A glutamine on a strand of elongation factor P, a bacterial translation factor, lay in the middle of this binding site, among tyrosines, hydrophobic side chains and aspartates. All structures and binding outcomes here were computed rather than measured, and may be mistaken.

Target sequence: MRVIASSIRKGNVIEQDGKLYVVVSAENIHPGKGTPVSQIEMRRISDGVKISERYKTTDQVEKATIEERNFTFLYEDGDGYHFMNPETYDQVQVSKDVVGDAAAYLQPDMTVKLSTHDVNVVSLALPQRVTLEVVETEPVTKGQTASSSYKPAVLSNGIRTTVPPHIAVGTRIVVMTEDGSYSERAKD

Starting minibinder, 85 residues: SDRRLRRYREVQVRIIFIILRKYRSMSEEEKELGIELMKIILQNIELSKELEGKEVEMRQVKYKVKVGGKTRTVAGIKAILKGEQ

Predicted complex (target, then binder):
């Protein structure tokens, strides 16, 4: 869809020269004299290369139509990561490059958001919080050190984090997928 | 390999069970779609048995199904002979 450059915002996707770019930042500049411009920083989806473009605010740019839908993770194999639309049961295969570091958090039957352009998956968003089991940590310590007492732990997906001292091996915990940080004990 | 095919079939069967668990809460049109999808999945499972002992790859395939008098397009994963077009 062609739109004016001044309407482009961070997170929009632009199609230019047959390539897709995710907008990292966009600034409209209105000099006292001269033509207003839109300064857009964006990253090419195919290889992550960052570029900066300057448009007149009225220049037409191609804004890609991105659909975001929930998908259920099924499994991974040598061809990639396989997901299913839980409403239509369409199965899609997503490359390891698109999944990236999110792979460590994927669990069978887990719901993720996939963003698509036409039929191609361009990105995956994890749930903000996931429940994992602590598989390795120091034994529960008696005594009083509440304010300074987070200890190292290894989670069931292999990620390392820190947990409060009362957390034992076998405890299910909620972590933030953005950085792996401990949030709370799981309520199950 | 045969391990890839066995895992493929296990996943396809799991999808059938997911559809069956949701069947009671589906609308009539959703039930019709679910039946057509399970037929496709079962056909793909049977075809995968002909590939035992051969090199295979998994390919996304689109299928056209009629639901409520309308043609809909759905996607599935099919095992095929490696290098087949």
């Amino acid at each position: 869809m062609r739109v004016i450059a001044s309407s482009i915002r961070k997170g929009n996707v632009i199609e230019q020269d047959g390539k897709l770019y995710v907008v990292v930042s966009a600034e409209n500049i209105h000099p006292g004299k001269g033509t207003p411009v839109s300064q857009i920083e964006m990253r090419r989806i195919s290889d992550g290369v960052k570029i900066s473009e300057r448009y007149k605010t009225t220049d037409q740019v191609e804004k890609a139509t991105i659909e975001e839908r929930n998908f259920t993770f099924l499994y991974e194999d040598g061809d990639g990561y396989h997901f299913m639309n839980p409403e239509t049961y369409d199965q899609v295969q997503v490359s390891k490059d698109v999944v990236g570091d999110a792979a460590a958090y994927l669990q069978p039957d887990m719901t993720v958001k996939l963003s698509t352009h036409d039929v191609n998956v361009v990105s995956l968003a994890l749930p903000q919080r996931v429940t994992l089991e602590v598989v390795e940590t120091e034994p529960v310590t008696k005594g009083q050190t509440a304010s300074s007492s987070y200890k190292p732990a290894v989670l069931s997906n292999g990620i390392r984090t820190t947990v409060p001292p009362h957390i034992a091996v076998g405890t299910r915990i909620v972590v933030m997928t953005e950085d792996g940080s401990y949030s709370e004990r799981a309520k199950d | 390999s045969d391990r890839r095919l066995r895992r493929y079939r296990e996943v396809q069967v799991r999808i059938i069970f997911i559809i069956l668990r949701k069947y009671r809460s589906m609308s009539e049109e959703e039930k019709e779609l679910g039946i057509e999808l399970m037929k496709i999945i079962l056909q793909n499972i049977e075809l995968s048995k002909e590939l035992e002992g051969k090199e295979v790859e998994m390919r996304q395939v689109k299928y056209k199904v009629k639901v409520g008098g309308k043609t809909r397009t759905v996607a599935g994963i099919k095992a095929i002979l490696k290098g087949e077009q």

The binder's first helix laid Val11, Ile15, Ile18 and Ile19 across target Leu74, Tyr75, Met84 and Tyr89. From the same helix, Gln12 hydrogen-bonded to the target's central glutamine, Gln91, and Arg4 formed salt bridges with target Asp77 and Asp79. The binder's strands added backbone hydrogen bonds.

## Trial 1: position 57

Replacing Glu57 with Arg, in the binder's first strand, improved predicted binding. Both side chains only grazed target Asp79, so direct contacts did not explain the gain. Removing a negative charge near that aspartate may have eased repulsion. The variant became the running best.

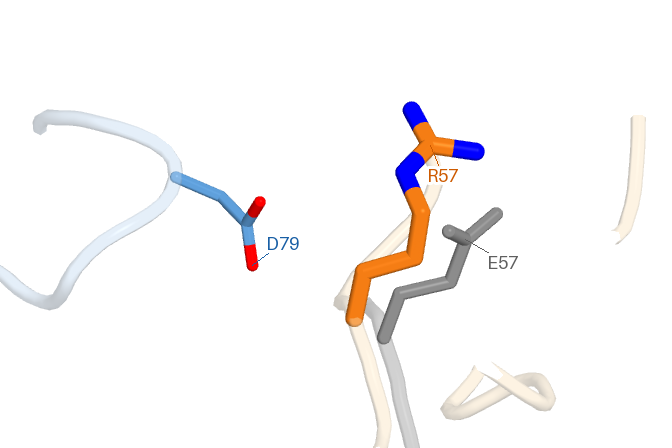
Glu57 to Arg beside target Asp79, with the old side chain gray, the new one orange and the target blue. Throughout, dashed lines are the polar contacts of just the one model drawn; the text goes by what most predictions agree on, which may be fewer bonds.

## Trial 2: position 60

Gln60 to Gly, also in the first strand, was predicted to diminish binding greatly. The glutamine had rested against target Val92 and hydrogen-bonded to the backbone of Gln93, whereas glycine kept no lasting contact. Losing the side chain probably removed an anchor, and glycine's flexibility may also have loosened the strand. Gln60 stayed.

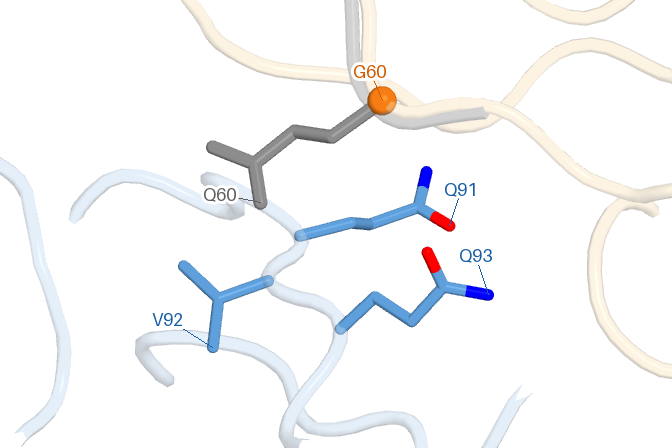
Gln60 to Gly, with target Gln91, Val92 and Gln93.

## Trial 3: position 12

With Gln12 to Ser in the binder's first helix, predicted binding was sharply reduced. Gln12 had hydrogen-bonded to target Gln91, but the variant could not be placed reliably on the target, leaving its contacts unknown. Serine was plausibly too short to span the same gap. The replacement was dropped.

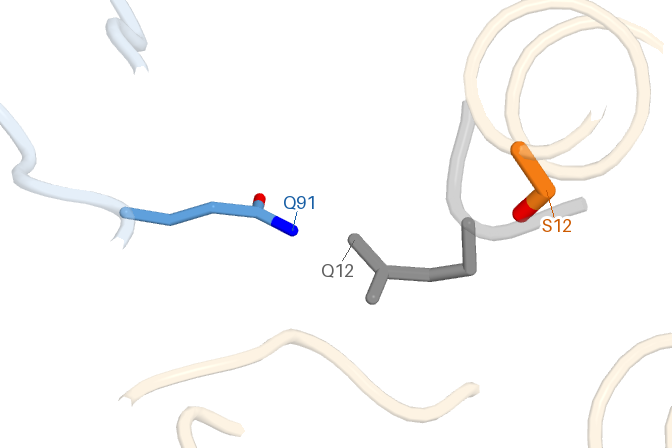
Gln12 to Ser, shown with target Gln91.

## Trial 4: position 14

Arg14 to Tyr, in the first helix, was predicted to boost binding. In the running best, the arginine had formed a salt bridge with target Asp109, and tyrosine made a hydrogen bond to that residue instead. Elsewhere, binder Arg57 gained a salt bridge with target Asp79. The rigid ring may have presented a donor to Asp109 with less loss of freedom than the flexible arginine. Tyr14 was carried forward with Arg57.

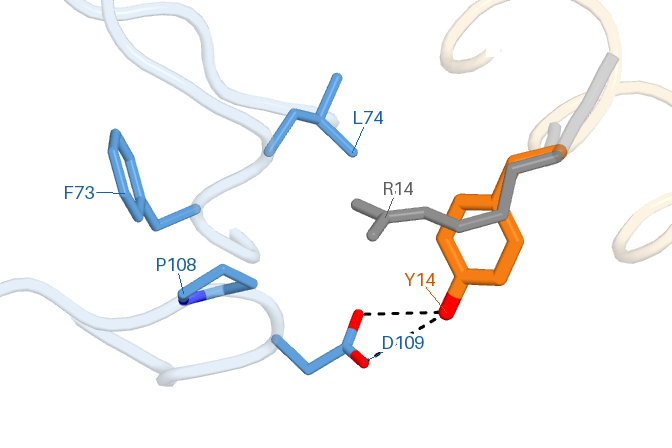
Arg14 to Tyr among target Phe73, Leu74, Pro108 and Asp109.

## Trial 5: positions 11 and 57

Val11 to Trp in the first helix and Arg57 to Tyr in the first strand together reduced predicted binding. Tryptophan lay against target Leu74 and Tyr75, as valine had. Tyr57 only brushed target Asp79, giving up the salt bridge, and binder Lys22 lost its contact with target Tyr89. Either the added bulk or the lost charge could have been responsible, and neither replacement was kept.

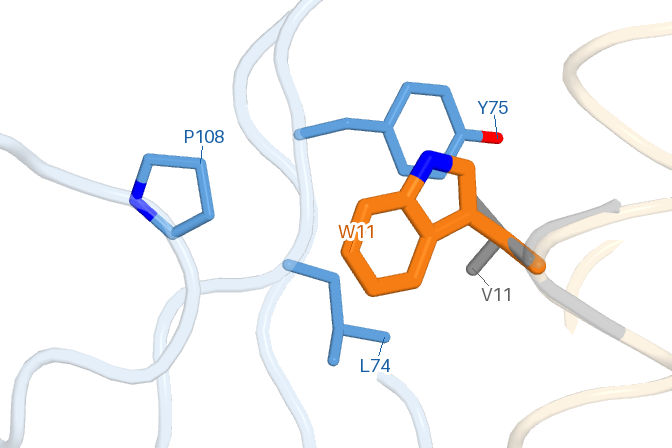
Val11 to Trp, with target Leu74, Tyr75 and Pro108.

## Trial 6: position 12

Changing Gln12 to Asn greatly reduced predicted binding. Asparagine has the same amide on a chain one carbon shorter, yet it lost the hydrogen bond to target Gln91 and found no stable partner. Binder Tyr14 gained contact with target Leu74, but binder Ile15 came away from Gln91, and Ile18 and Lys22 from target Tyr89. This suggested that the amide needed glutamine's full reach to seat the helix. The running best stood.

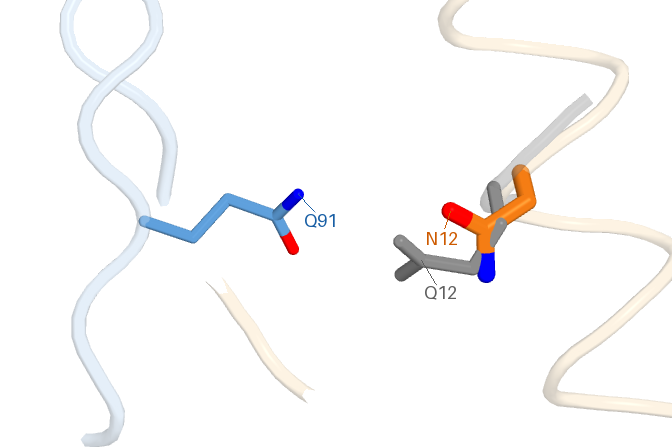
Gln12 to Asn, drawn with target Gln91.

## Trial 7: position 57

Arg57 to Lys left predicted binding essentially unchanged. Lysine made only glancing contact with target Asp79, where arginine had formed a salt bridge, and binder Ile18 lost contact with target Tyr89. The bridge itself therefore seemed dispensable, consistent with a looser preference for positive over negative charge here. Arg57 was retained.

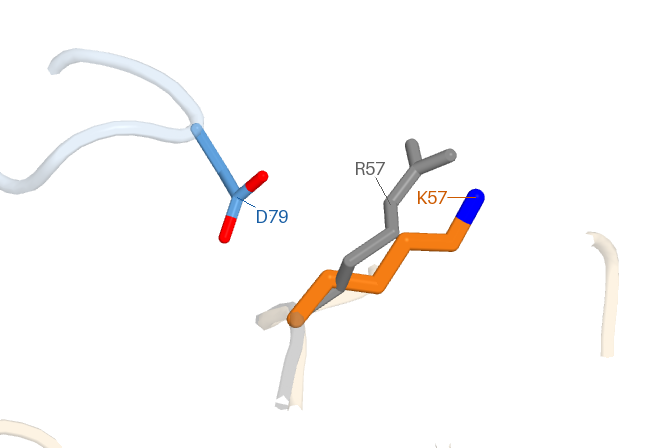
Arg57 to Lys near target Asp79.

## Trial 8: positions 11 and 57

Val11 to Leu, combined with Arg57 to Lys, was predicted to diminish binding severely. No dependable bound arrangement emerged to compare with Val11's fit against target Leu74 and Tyr75, or with Arg57's salt bridge. Because Lys57 alone had made little difference, Leu11 was the likelier cause, perhaps fitting poorly where the compact valine had sat. The pair was discarded.

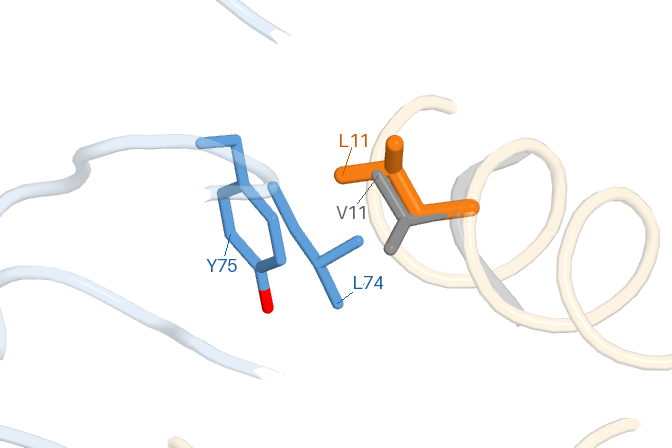
Val11 to Leu, with target Leu74 and Tyr75.

## Trial 9: position 60

When Gln60 was changed to Trp, predicted binding fell far below that of the running best. The variant's position on the target was too uncertain to assign contacts. A large, rigid indole was probably unable to copy glutamine in lying against target Val92 while bonding to the backbone of Gln93. Gln60 remained.

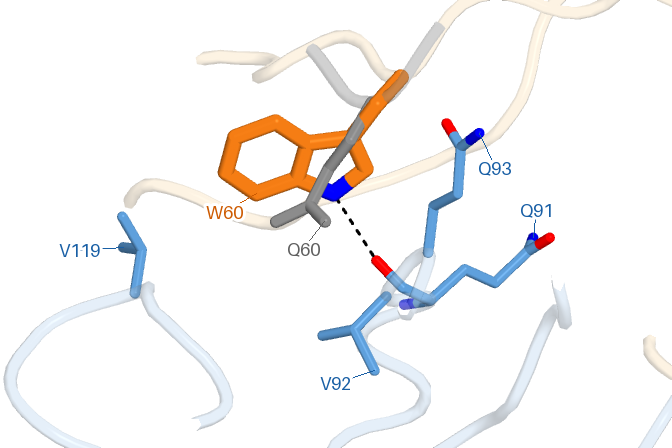
Gln60 to Trp, with target Gln91, Val92, Gln93 and Val119.

## Trial 10: positions 8 and 22

Tyr8 to Ser and Lys22 to Glu, both in the first helix, reduced predicted binding by a wide margin. Tyr8 had only skimmed target Tyr75, while Lys22 had hydrogen-bonded to the backbone of target Pro86 and leaned on Tyr89. Neither new residue held a contact. The binder shifted, and its Arg4 salt bridges and Gln12 hydrogen bond were lost.

Glutamate cannot donate a hydrogen bond to a backbone carbonyl as lysine can, and Tyr8 may have supported the binder's fold, but the two effects could not be separated. Both replacements were dropped.

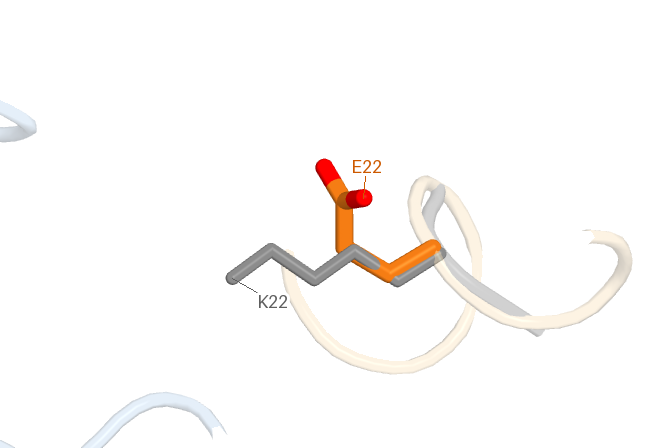
Lys22 to Glu, with the old binder laid onto the new pose and no target residue near enough to draw.

## Trial 11: position 12

Gln12 to Thr was predicted to diminish binding greatly. As with serine, the binder had no trustworthy placement. Threonine branches close to the backbone, which helices tend to disfavor, but insufficient reach toward target Gln91 was the explanation that fitted serine, asparagine and threonine alike. The running best kept Gln12.

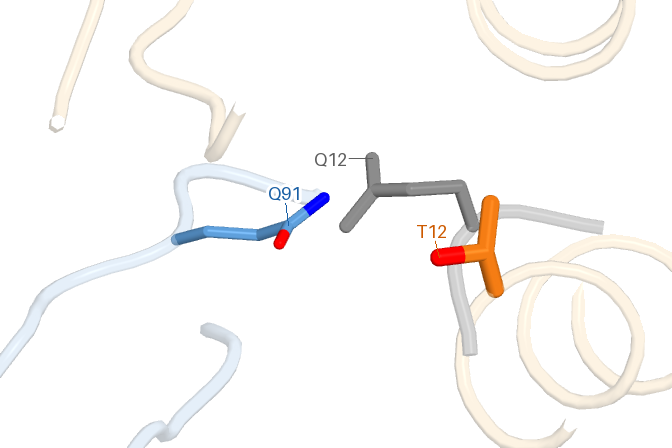
Gln12 to Thr, shown with target Gln91.

## Trial 12: positions 37 and 75

Leu37 to Gln in the second helix, together with Ala75 to Leu in the second strand, improved predicted binding. Gln37 preserved leucine's contact with target Tyr89 and added hydrogen bonds to Asp90 and the backbone of Thr88. Leu75 did what alanine had done, resting on target Asp90 and making backbone hydrogen bonds with Asp90 and Gln91. Binder Leu33 gained contact with Thr88, while Ile18 left Tyr89 and Arg57 lost its salt bridge.

An amide plausibly suited this polar edge of the site better than a purely hydrophobic side chain, although this trial alone could not divide the credit. Both replacements entered the running best.

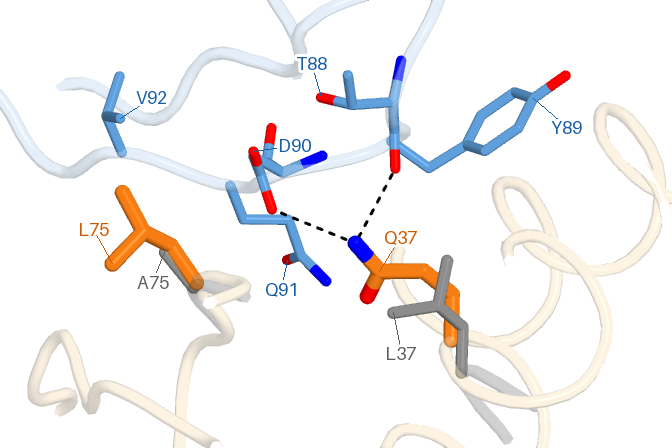
Leu37 to Gln and Ala75 to Leu along target Thr88, Tyr89, Asp90, Gln91 and Val92.

## Trial 13: position 60

Gln60 to Trp, now made in the updated running best, again reduced predicted binding sharply. Glutamine had still engaged target Val92 and the Gln93 backbone, and the tryptophan variant gave no reliable complex. Gln37 and Leu75 apparently could not compensate, and the replacement was set aside.

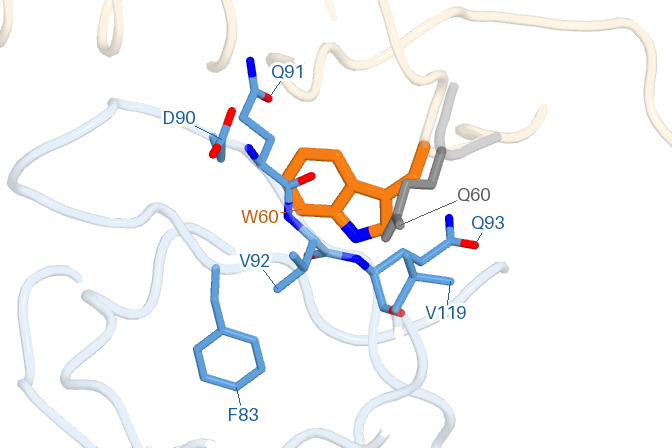
Gln60 to Trp, with the variant laid onto the earlier design's pose and target residues including Gln91, Val92, Gln93 and Val119.

## Trial 14: position 58

After Met58 to Phe in the first strand, predicted binding was about the same. The backbone hydrogen bond to target Gln93 persisted, the one to Asp79 disappeared, and phenylalanine settled against Asp77. Binder Arg4 exchanged its salt bridge with Asp77 for a hydrogen bond to that residue's backbone. The gains and losses may have cancelled, and Met58 stayed.

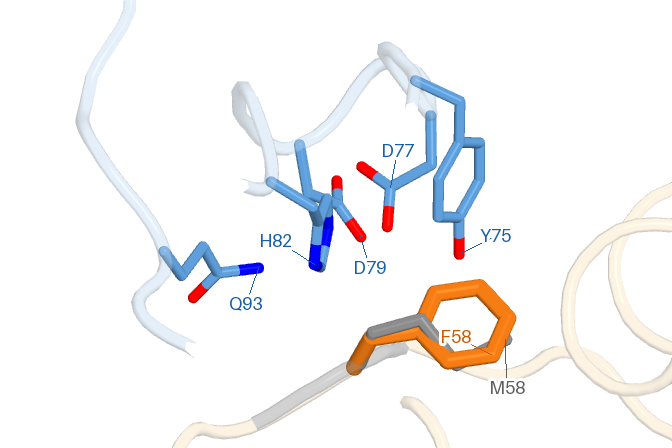
Met58 to Phe among target Tyr75, Asp77, Asp79, His82 and Gln93.

## Trial 15: positions 60 and 77

Pairing Gln60 to Phe with Ile77 to His, in the first and second strands respectively, greatly reduced predicted binding. Phe60 spread over target Gln91, Val92 and Gln93 but lacked the hydrogen bond to the Gln93 backbone. His77 touched target His82 and Gln91, as isoleucine had. Binder Met58 also lost its backbone bond to Gln93, and Lys22 its contact with target Tyr89.

The earlier trials at position 60 made the missing glutamine a likely cause, though a cost from His77 could not be excluded. Neither replacement was kept.

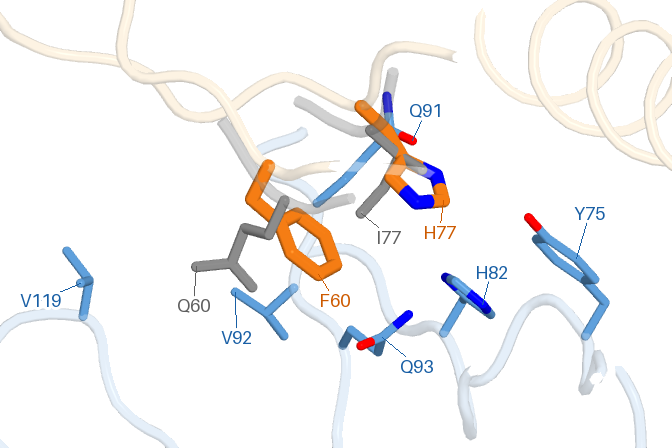
Gln60 to Phe and Ile77 to His, with target residues including His82, Gln91, Val92 and Gln93.

## Trial 16: positions 37 and 58

Gln37 to Leu with Met58 to Phe was predicted to diminish binding. Leucine still met target Tyr89 but gave up the hydrogen bonds to Thr88 and Asp90. Binder Leu33 parted from Thr88, while Ile18 regained Tyr89. Phe58 kept methionine's backbone bonds and touched target Asp77, and binder Arg4 again switched to that aspartate's backbone.

Since Phe58 alone had been neutral, the loss pointed to position 37 and supported a role for glutamine's hydrogen bonds there. The variant was not carried forward.

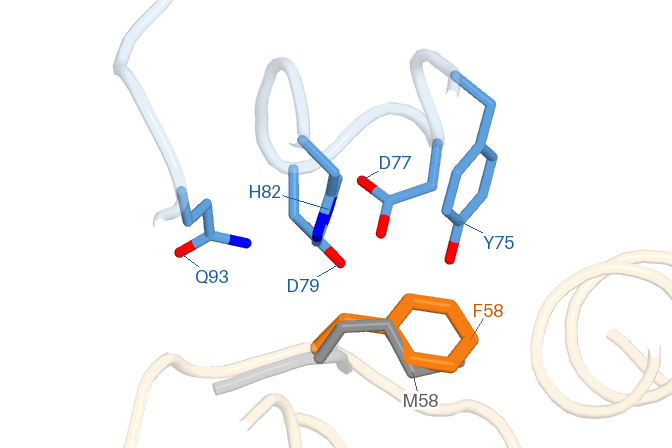
Met58 to Phe, drawn with target Tyr75, Asp77, Asp79, His82 and Gln93.

## The overall best design

The design from trial 12 finished best, with predicted binding greatly improved over the start and a confidently modelled interface. It carried Arg14 to Tyr, Leu37 to Gln, Glu57 to Arg and Ala75 to Leu.

Final sequence: SDRRLRRYREVQVYIIFIILRKYRSMSEEEKELGIEQMKIILQNIELSKELEGKEVRMRQVKYKVKVGGKTRTVLGIKAILKGEQ

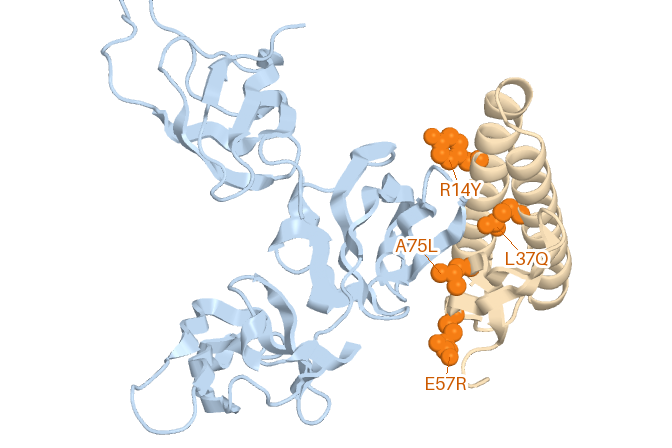
The whole final complex, with the target pale blue, the binder pale orange and the side chains that differ from the start as orange spheres.

## What this target wants from a binder

The predictions favored glutamines able to hydrogen-bond along the target's stretch from Thr88 to Gln93. Binder Gln12 reached Gln91, Gln60 reached the Gln93 backbone, and Gln37 engaged Thr88 and Asp90. Shorter polar residues at position 12 fared very poorly, as did every variant with glycine or an aromatic ring at position 60.

Around these bonds, the favored design covered target Leu74, Tyr75, Met84 and Tyr89 with a hydrophobic helix face and met the aspartates with Arg4 and Tyr14. Position 57 did better with arginine than glutamate, and lysine served about as well. Positions 58 and 75 bonded through the backbone and accommodated more than one side chain. On the less certain evidence of paired replacements, the predictions also favored keeping Tyr8, Lys22 and Ile77, and avoiding side chains larger than valine at position 11.